The starting design is a 66-residue minibinder that lays its first strand alongside a strand of its target, the epsilon subunit of F0F1 ATP synthase from Aeriscardovia aeriphila.

Target sequence: MMTDDSVKASRKQFDLNLVASDHPVFTSPAKFVVIPDVAGSMGFLPGHEPVLTILGKGRVRIVDAEGNRHFFDVDGGFASFDENKLTVAVPHCSEELHAAHTSAGEQA

Starting binder: SKRYFILILHLQDKKGNVIRTFRLRVETKAEGMEIMAEIEKGSKKDPKKFEKSFKKKYGKLIISEN

Predicted starting complex, target first:
Amino acid sequence: MMTDDSVKASRKQFDLNLVASDHPVFTSPAKFVVIPDVAGSMGFLPGHEPVLTILGKGRVRIVDAEGNRHFFDVDGGFASFDENKLTVAVPHCSEELHAAHTSAGEQA
Amino acid sequence: SKRYFILILHLQDKKGNVIRTFRLRVETKAEGMEIMAEIEKGSKKDPKKFEKSFKKKYGKLIISEN
């Protein structure tokens, strides 16, 4: 059951939990996440409908609630969006650190 | 209201090329996880036979395919 705080959070952000095997890798509120779907890319915004899908090989791209960008290379796994929370579970991942040329506040 | 998940599944050949994408409506995450595991195990040897049996078993859950 949604609370008024949960409804408000689902309008601006959602909870992201990226897990590798048996440990958390990245947990943060997020505005936008793109996962590598085997047929292309799939994006998630706050309030996304409940979805369950399999990841392909590629990059998980995260824009956190503060607008910072994070990138993780993955090779398979699954994603589940439910109750304004996206869980991305992968066997392995590695964070790709890029130079600070990300555009602040810009949607990817 | 009744909760459901959209389960997105890709039938792939041995090389990993996507042959077909199914969208299914499932009522629980556990049901969706079981179907995901089934397609992962079953599709690689004979995708056409797997697709035929998959549609027999889950056809009423399929809301789209392409």

All structures and binding outcomes here are computed, not measured.

The binder's Ile6 and Ile8 pair through backbone hydrogen bonds with the target stretch from Pro50 to Thr53, while its Phe5 and Leu7 cover target Leu52. From the binder's first helix, Lys29 also reaches Leu52, and Met33 and Met36 cover a hydrophobic patch formed by target Ile54 and Phe78. At one end, binder Arg3 makes a salt bridge with target Asp82. At the other, binder His10 and Val18 meet the target loop from Asp37 to Ala39.

Each mutant is made from, and compared with, the parent sequence, meaning the best binder so far.

Binding after putting aspartate in place of Arg3, valine in place of both Ile6 and Ile8, and tryptophan in place of Leu7 is predicted to be far weaker. No reliable pose emerges. Aspartate may repel target Asp82, and tryptophan may crowd target Leu52, but their effects cannot be separated.

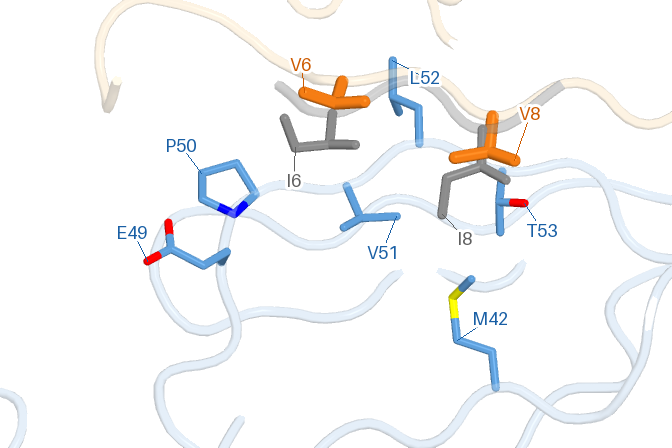
Valine in place of Ile6 and Ile8 near target Met42 and Leu52, with old side chains gray, new ones orange and target residues blue. Throughout, dashed lines are the polar contacts of just the one model drawn; the text goes by what most predictions agree on, which may be fewer bonds.

With asparagine in place of Arg3, threonine in place of Ile8 and isoleucine in place of Glu40, predicted affinity falls steeply. The pose is uncertain, though asparagine lacks the charge that attracts target Asp82, and threonine offers less hydrophobic surface to target Met42, against which Ile8 rests.

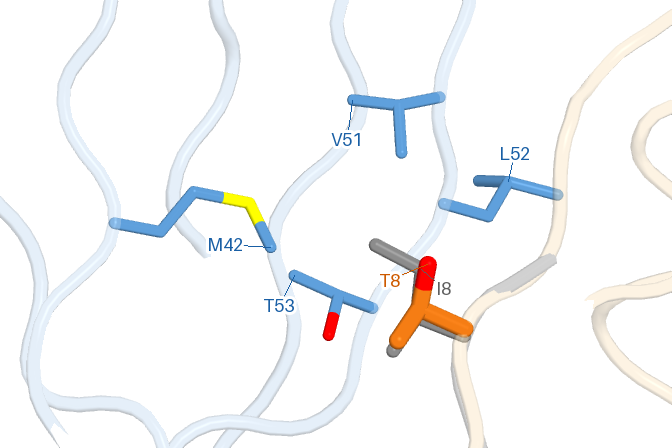
Threonine in place of Ile8, near target Met42, Val51 and Thr53.

There is reason to expect that leucine in place of Phe5, valine in place of Ile6 and asparagine in place of Met33 make binding much weaker. This mutant cannot be placed with confidence. One plausible cost is offering a polar amide to the ring of target Phe78.

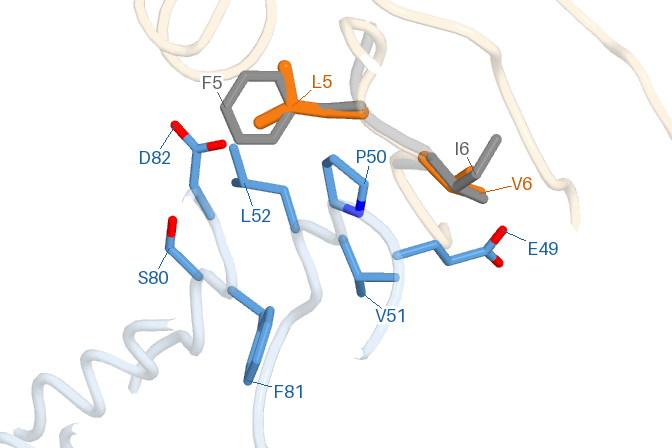
Leucine in place of Phe5 and valine in place of Ile6, overlaid on the parent pose near target Pro50 and Leu52.

As for serine in place of Arg3, phenylalanine in place of Tyr4, leucine in place of Lys29 and arginine in place of Glu40, the mutant is predicted to bind far more loosely. Serine cannot keep the salt bridge to target Asp82, but without a dependable pose that is only a candidate explanation.

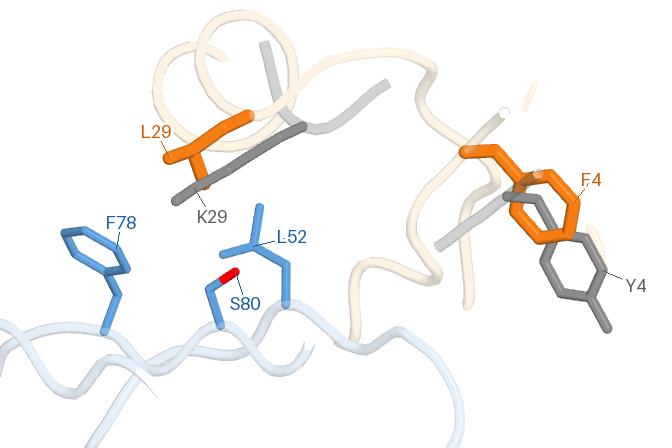
Leucine in place of Lys29 and phenylalanine in place of Tyr4, with target Leu52, Phe78 and Ser80.

What arginine in place of Tyr4 and phenylalanine in place of Met36 produce is essentially unaltered predicted binding. Arg4 gains a salt bridge with target Asp82, while Phe36 keeps target Ile54 but loses Phe78. Binder Ile8 loses its hydrogen bond to target Thr53, and binder Lys29 moves from target Leu52 to Ser80. Gains and losses may cancel, and the parent sequence stays.

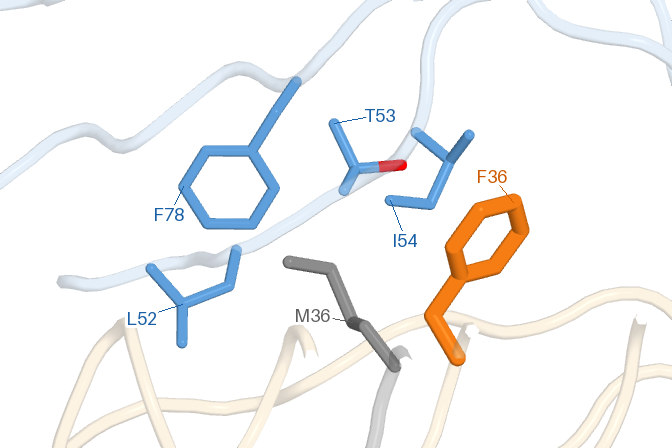
Phenylalanine in place of Met36, near target Ile54 and Phe78.

The mutant with phenylalanine in place of Leu7 and glutamine in place of Met36 is assessed next, and its computed binding is far weaker than that of the parent sequence. No clear pose is found. The ring may fit poorly against target Leu52, and glutamine brings polarity to the target's hydrophobic patch.

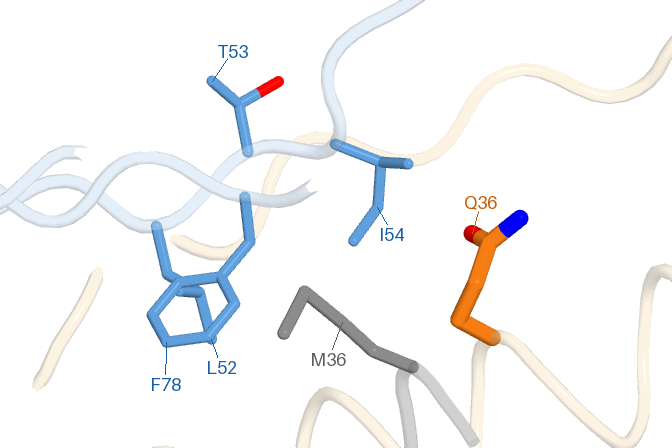
Glutamine in place of Met36, near target Leu52, Ile54 and Phe78.

Binding after putting arginine in place of Tyr4, methionine in place of Phe5 and phenylalanine in place of Ile8 is predicted to be weaker. Met5 and Phe8 both add contact with target Val51, but the hydrogen bond to target Thr53 disappears and binder Lys29 leaves target Leu52. Arg4 forms no salt bridge this time. Touching more of the target need not mean fitting it better.

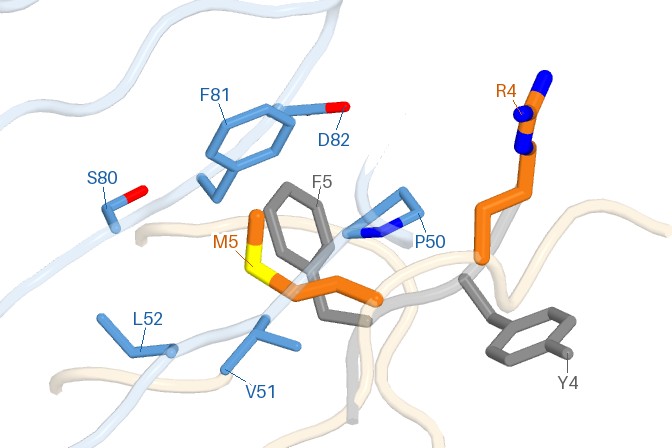
Methionine in place of Phe5 and arginine in place of Tyr4, near target Pro50, Val51 and Asp82.

With phenylalanine in place of Met33, leucine in place of Glu40 and asparagine in place of Gly42, predicted affinity rises. Phe33 keeps the contact with target Phe78, now between aromatic side chains. Leu40 reaches target Ile54, where glutamate had no lasting contact, and Asn42 stays off the interface. Binder Lys29 shifts from target Leu52 to Asp82. Better hydrophobic coverage is a likely reason for the gain, though no mutation is isolated. This mutant becomes the parent sequence.

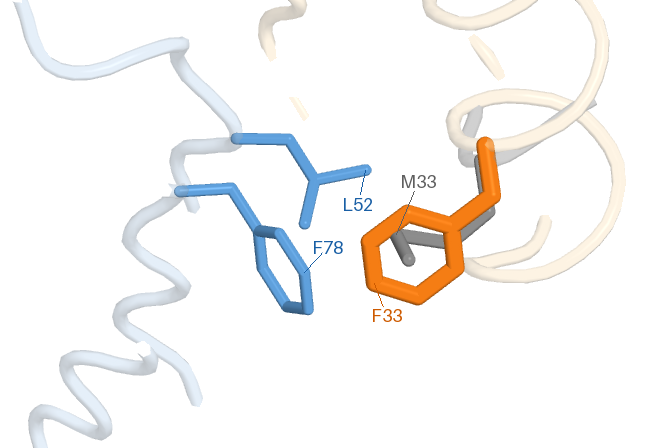
Phenylalanine in place of Met33, beside target Leu52 and Phe78.

We can expect phenylalanine in place of Arg3, threonine in place of Ile8 and arginine in place of Lys29 to make binding much weaker. In the parent sequence, Arg3 forms salt bridges with target Asp82 and Glu83, and Lys29 with Asp82. The mutant has no trustworthy pose, perhaps because it gives up both charge at position 3 and hydrophobic bulk at position 8.

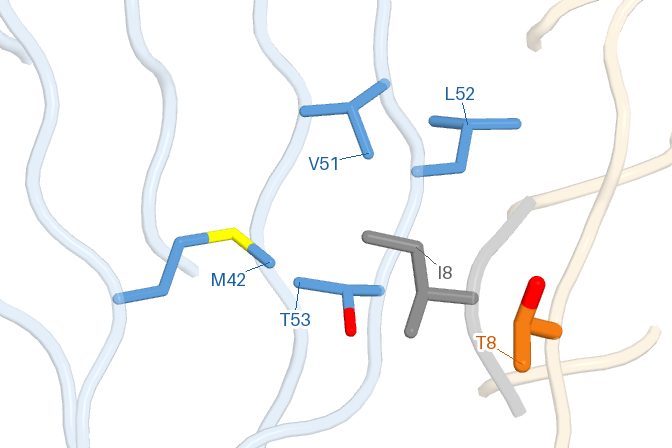
Threonine in place of Ile8, with target Met42 and Leu52.

As for lysine in place of Arg3 and threonine in place of Ile8, this mutant is modelled to bind more loosely. Lys3 preserves the salt bridges, which points toward position 8. Thr8 still pairs with the backbone of target Leu52 but loses target Met42 and Thr53, suggesting that backbone pairing alone is not enough. Binder Val18 also loses target Ala39.

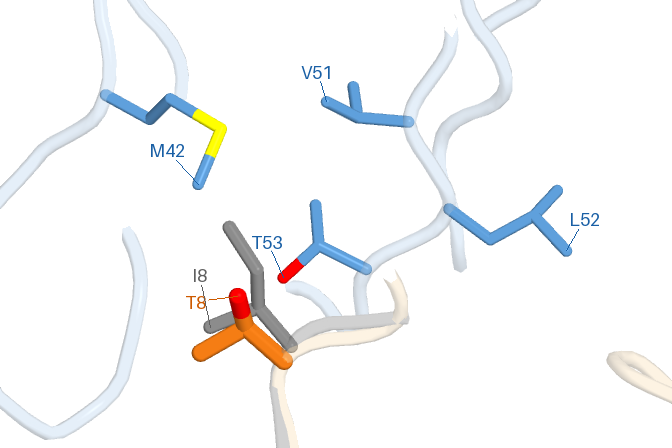
Threonine in place of Ile8, beside target Met42, Leu52 and Thr53.

What leucine in place of Phe5 and valine in place of Ile63 produce is far weaker predicted binding. Phe5 spans target Pro50, Leu52 and Asp82, whereas the smaller Leu5 reaches only Pro50. Position 63 has no steady target contact either way. Binder Ile6 and Phe33 gain contacts with target Val51 and Leu52 respectively, so the contacts hardly explain so large a drop.

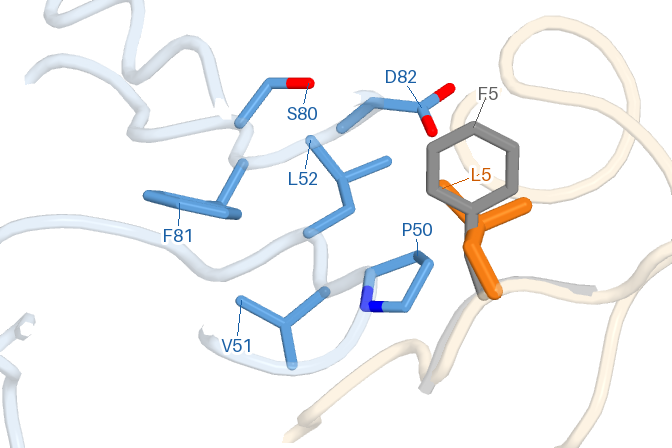
Leucine in place of Phe5, near target Pro50, Leu52 and Asp82.

Now the mutant with leucine in place of Phe5 and phenylalanine in place of Ile39 is assessed, and its predicted binding is stronger than that of the parent sequence. Leu5 again reaches only target Pro50, and Phe39, like isoleucine, merely grazes target Ile54. Binder Phe33 and Met36 now both meet target Leu52, while binder Ile8 trades target Met42 for Val51. Since Leu5 also appears in the previous mutant, context evidently matters, and Phe39 may alter how the helix settles. Both mutations are carried forward.

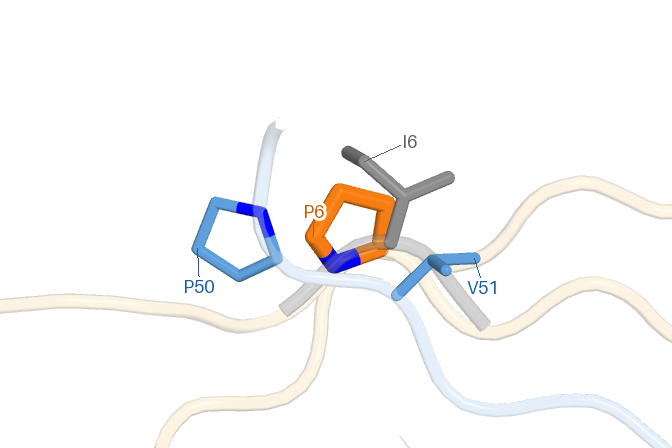
Proline in place of Ile6, near target Pro50 and Val51.



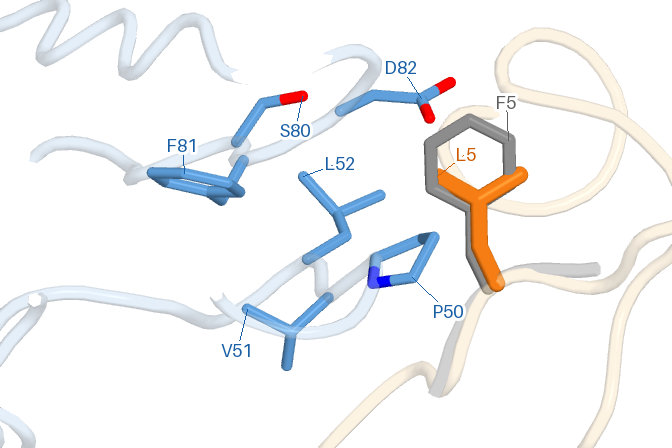
Leucine in place of Phe5, with target Pro50, Val51 and Leu52.

One mutant comes between those two leucine mutants, and so is compared with the earlier parent sequence that still has Phe5 and Ile39. Binding after putting tyrosine in place of Arg3 and proline in place of Ile6 is predicted to be far weaker, with no reliable pose. Proline lacks the amide hydrogen used in strand pairing, so it probably disrupts the backbone bonds to target Pro50 and Leu52. Neither mutation is kept, and the next mutant builds on Leu5 and Phe39.

With tyrosine in place of Arg3, asparagine in place of Thr21, tryptophan in place of Phe22 and serine in place of Ala30, predicted affinity rises. Tyr3 exchanges the salt bridge for a hydrogen bond to target Asp82 and lies against target Pro50. Asn21 only brushes target Ala39, and Trp22 and Ser30 make no lasting contact. Binder Leu5 extends to target Val51 and Leu52, and binder Ile8 regains target Met42. Binder Leu9, His10 and Val18 each lose an interaction, but closer strand packing may outweigh that. All four mutations enter the parent sequence.

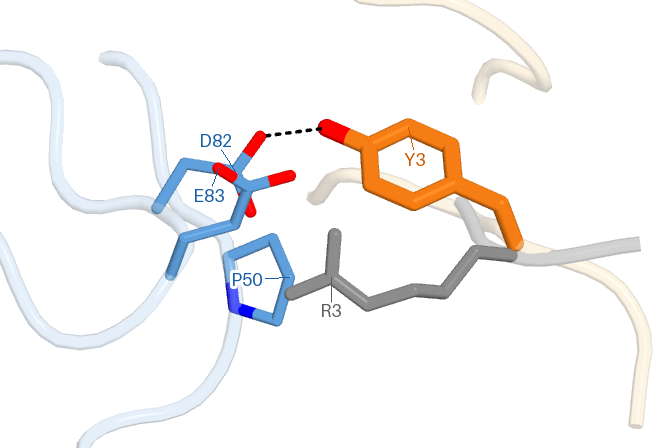
Tyrosine in place of Arg3, near target Pro50, Asp82 and Glu83.

There is reason to expect that leucine in place of Ile6, isoleucine in place of Leu7, asparagine in place of Leu9 and leucine in place of Val18 make binding much weaker. The pose shifts: Leu6 loses the backbone pairing, Ile7 meets target Phe78 instead of Leu52, and binder Tyr3 and Leu18 lose their partners. Mostly conservative changes can together displace a strand.

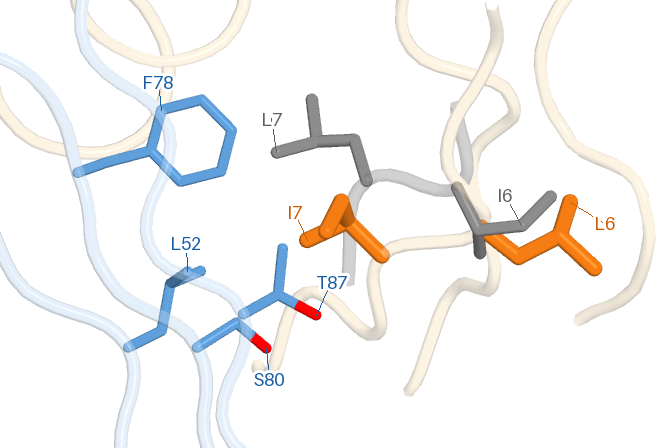
Isoleucine in place of Leu7 and leucine in place of Ile6, with the old binder overlaid on the new pose near target Leu52 and Phe78.

As for valine in place of Ile6, tyrosine in place of Gln12 and isoleucine in place of Val18, the mutant is predicted to bind more loosely. Val6 keeps the strand pairing, Tyr12 adds hydrogen bonds to the backbone of target Val38 and Ala39, and binder His10 regains its bond to target Asp37. Ile18 loses target Val38, but otherwise the contacts offer little explanation.

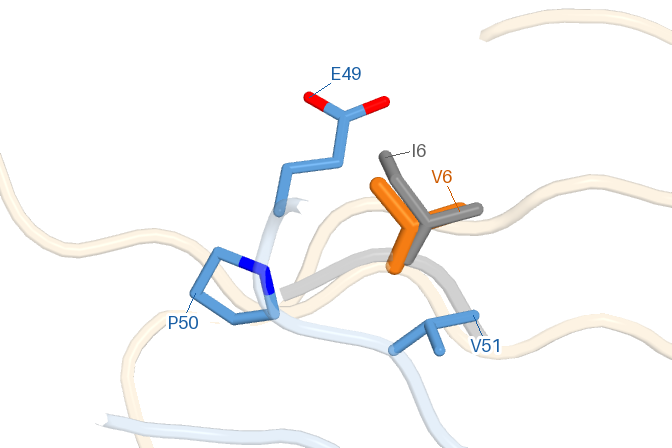
Valine in place of Ile6, near target Glu49, Pro50 and Val51.

What lysine in place of Leu5, glutamate in place of Leu7, and methionine in place of both Ile8 and Phe33 produce is far weaker computed binding. The strand changes partners: Lys5 forms a salt bridge with target Glu49, Glu7 sits near that same negative charge, and Met8 moves to target Asp37. Binder Tyr3 loses its hold, and Met33 keeps target Phe78 but not Leu52. New salt bridges apparently cannot replace the lost hydrophobic cover.

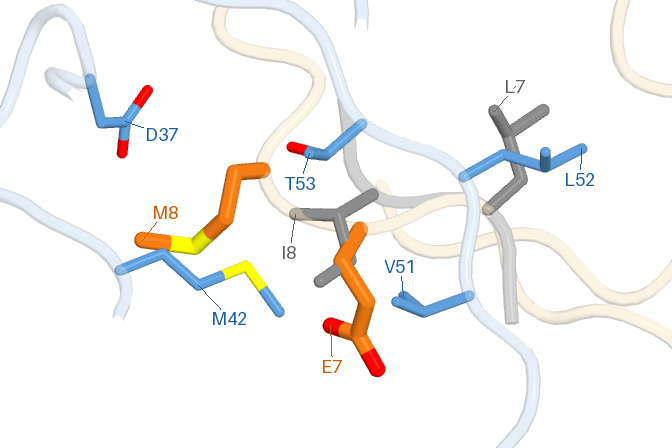
Methionine in place of Ile8 and glutamate in place of Leu7, near target Asp37, Met42 and Leu52.

The mutant with serine in place of Ile8 and threonine in place of Lys29 is assessed here, and its predicted binding is far weaker than that of the parent sequence. Ser8 retains the backbone hydrogen bonds but loses target Met42, and Thr29 gives up the salt bridge to target Asp82. Either loss could be responsible, and contacts regained by binder Leu9 and His10 do not compensate.

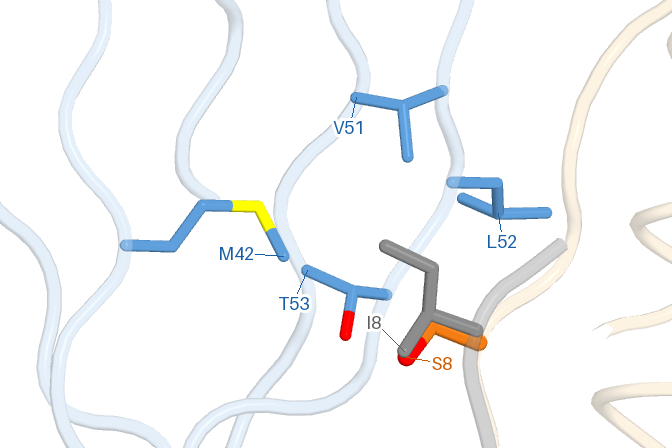
Serine in place of Ile8, near target Met42, Leu52 and Thr53.

The best design is therefore the current parent sequence, carrying Tyr3, Leu5, Asn21, Trp22, Ser30, Phe33, Phe39, Leu40 and Asn42. It is predicted to bind far better than the starting design, with a confidently modelled interface.

Final binder: SKYYLILILHLQDKKGNVIRNWRLRVETKSEGFEIMAEFLKNSKKDPKKFEKSFKKKYGKLIISEN

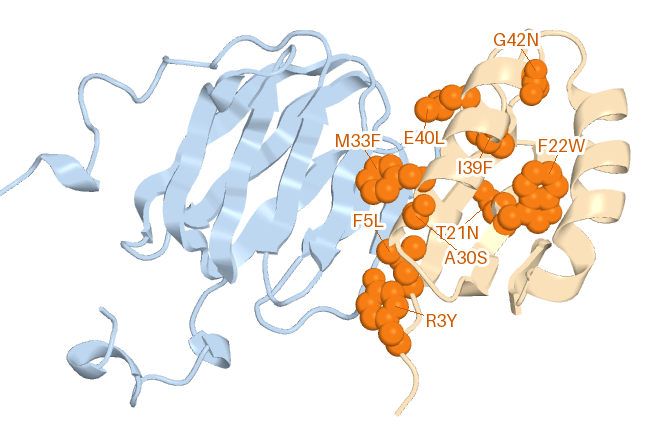
The whole final complex, with the target pale blue, the binder pale orange and side chains that differ from the start as orange spheres.

The predictions favor a binder strand that pairs with target Pro50 to Thr53 through positions 6 and 8, with hydrophobic side chains at 5 and 7 over target Leu52. Isoleucine at 6 and 8 and leucine at 7 are never bettered, although their replacements always come with other mutations. Phenylalanine or leucine can serve at 5, depending on context. On the helix, they favor large hydrophobic residues, Phe33, Met36, Phe39 and Leu40, over target Leu52, Ile54 and Phe78.

At the edges, the favored partners for target Asp82 are lysine at 29 and, at 3, either a positive charge or a hydrogen-bonding tyrosine, while binder His10, Gln12 and Val18 rest on the loop around target Val38. The predictions argue against proline or charges in the paired strand, small polar residues at 8, and polar residues at 33 or 36, and they do not reliably reward extra contacts that cost existing ones.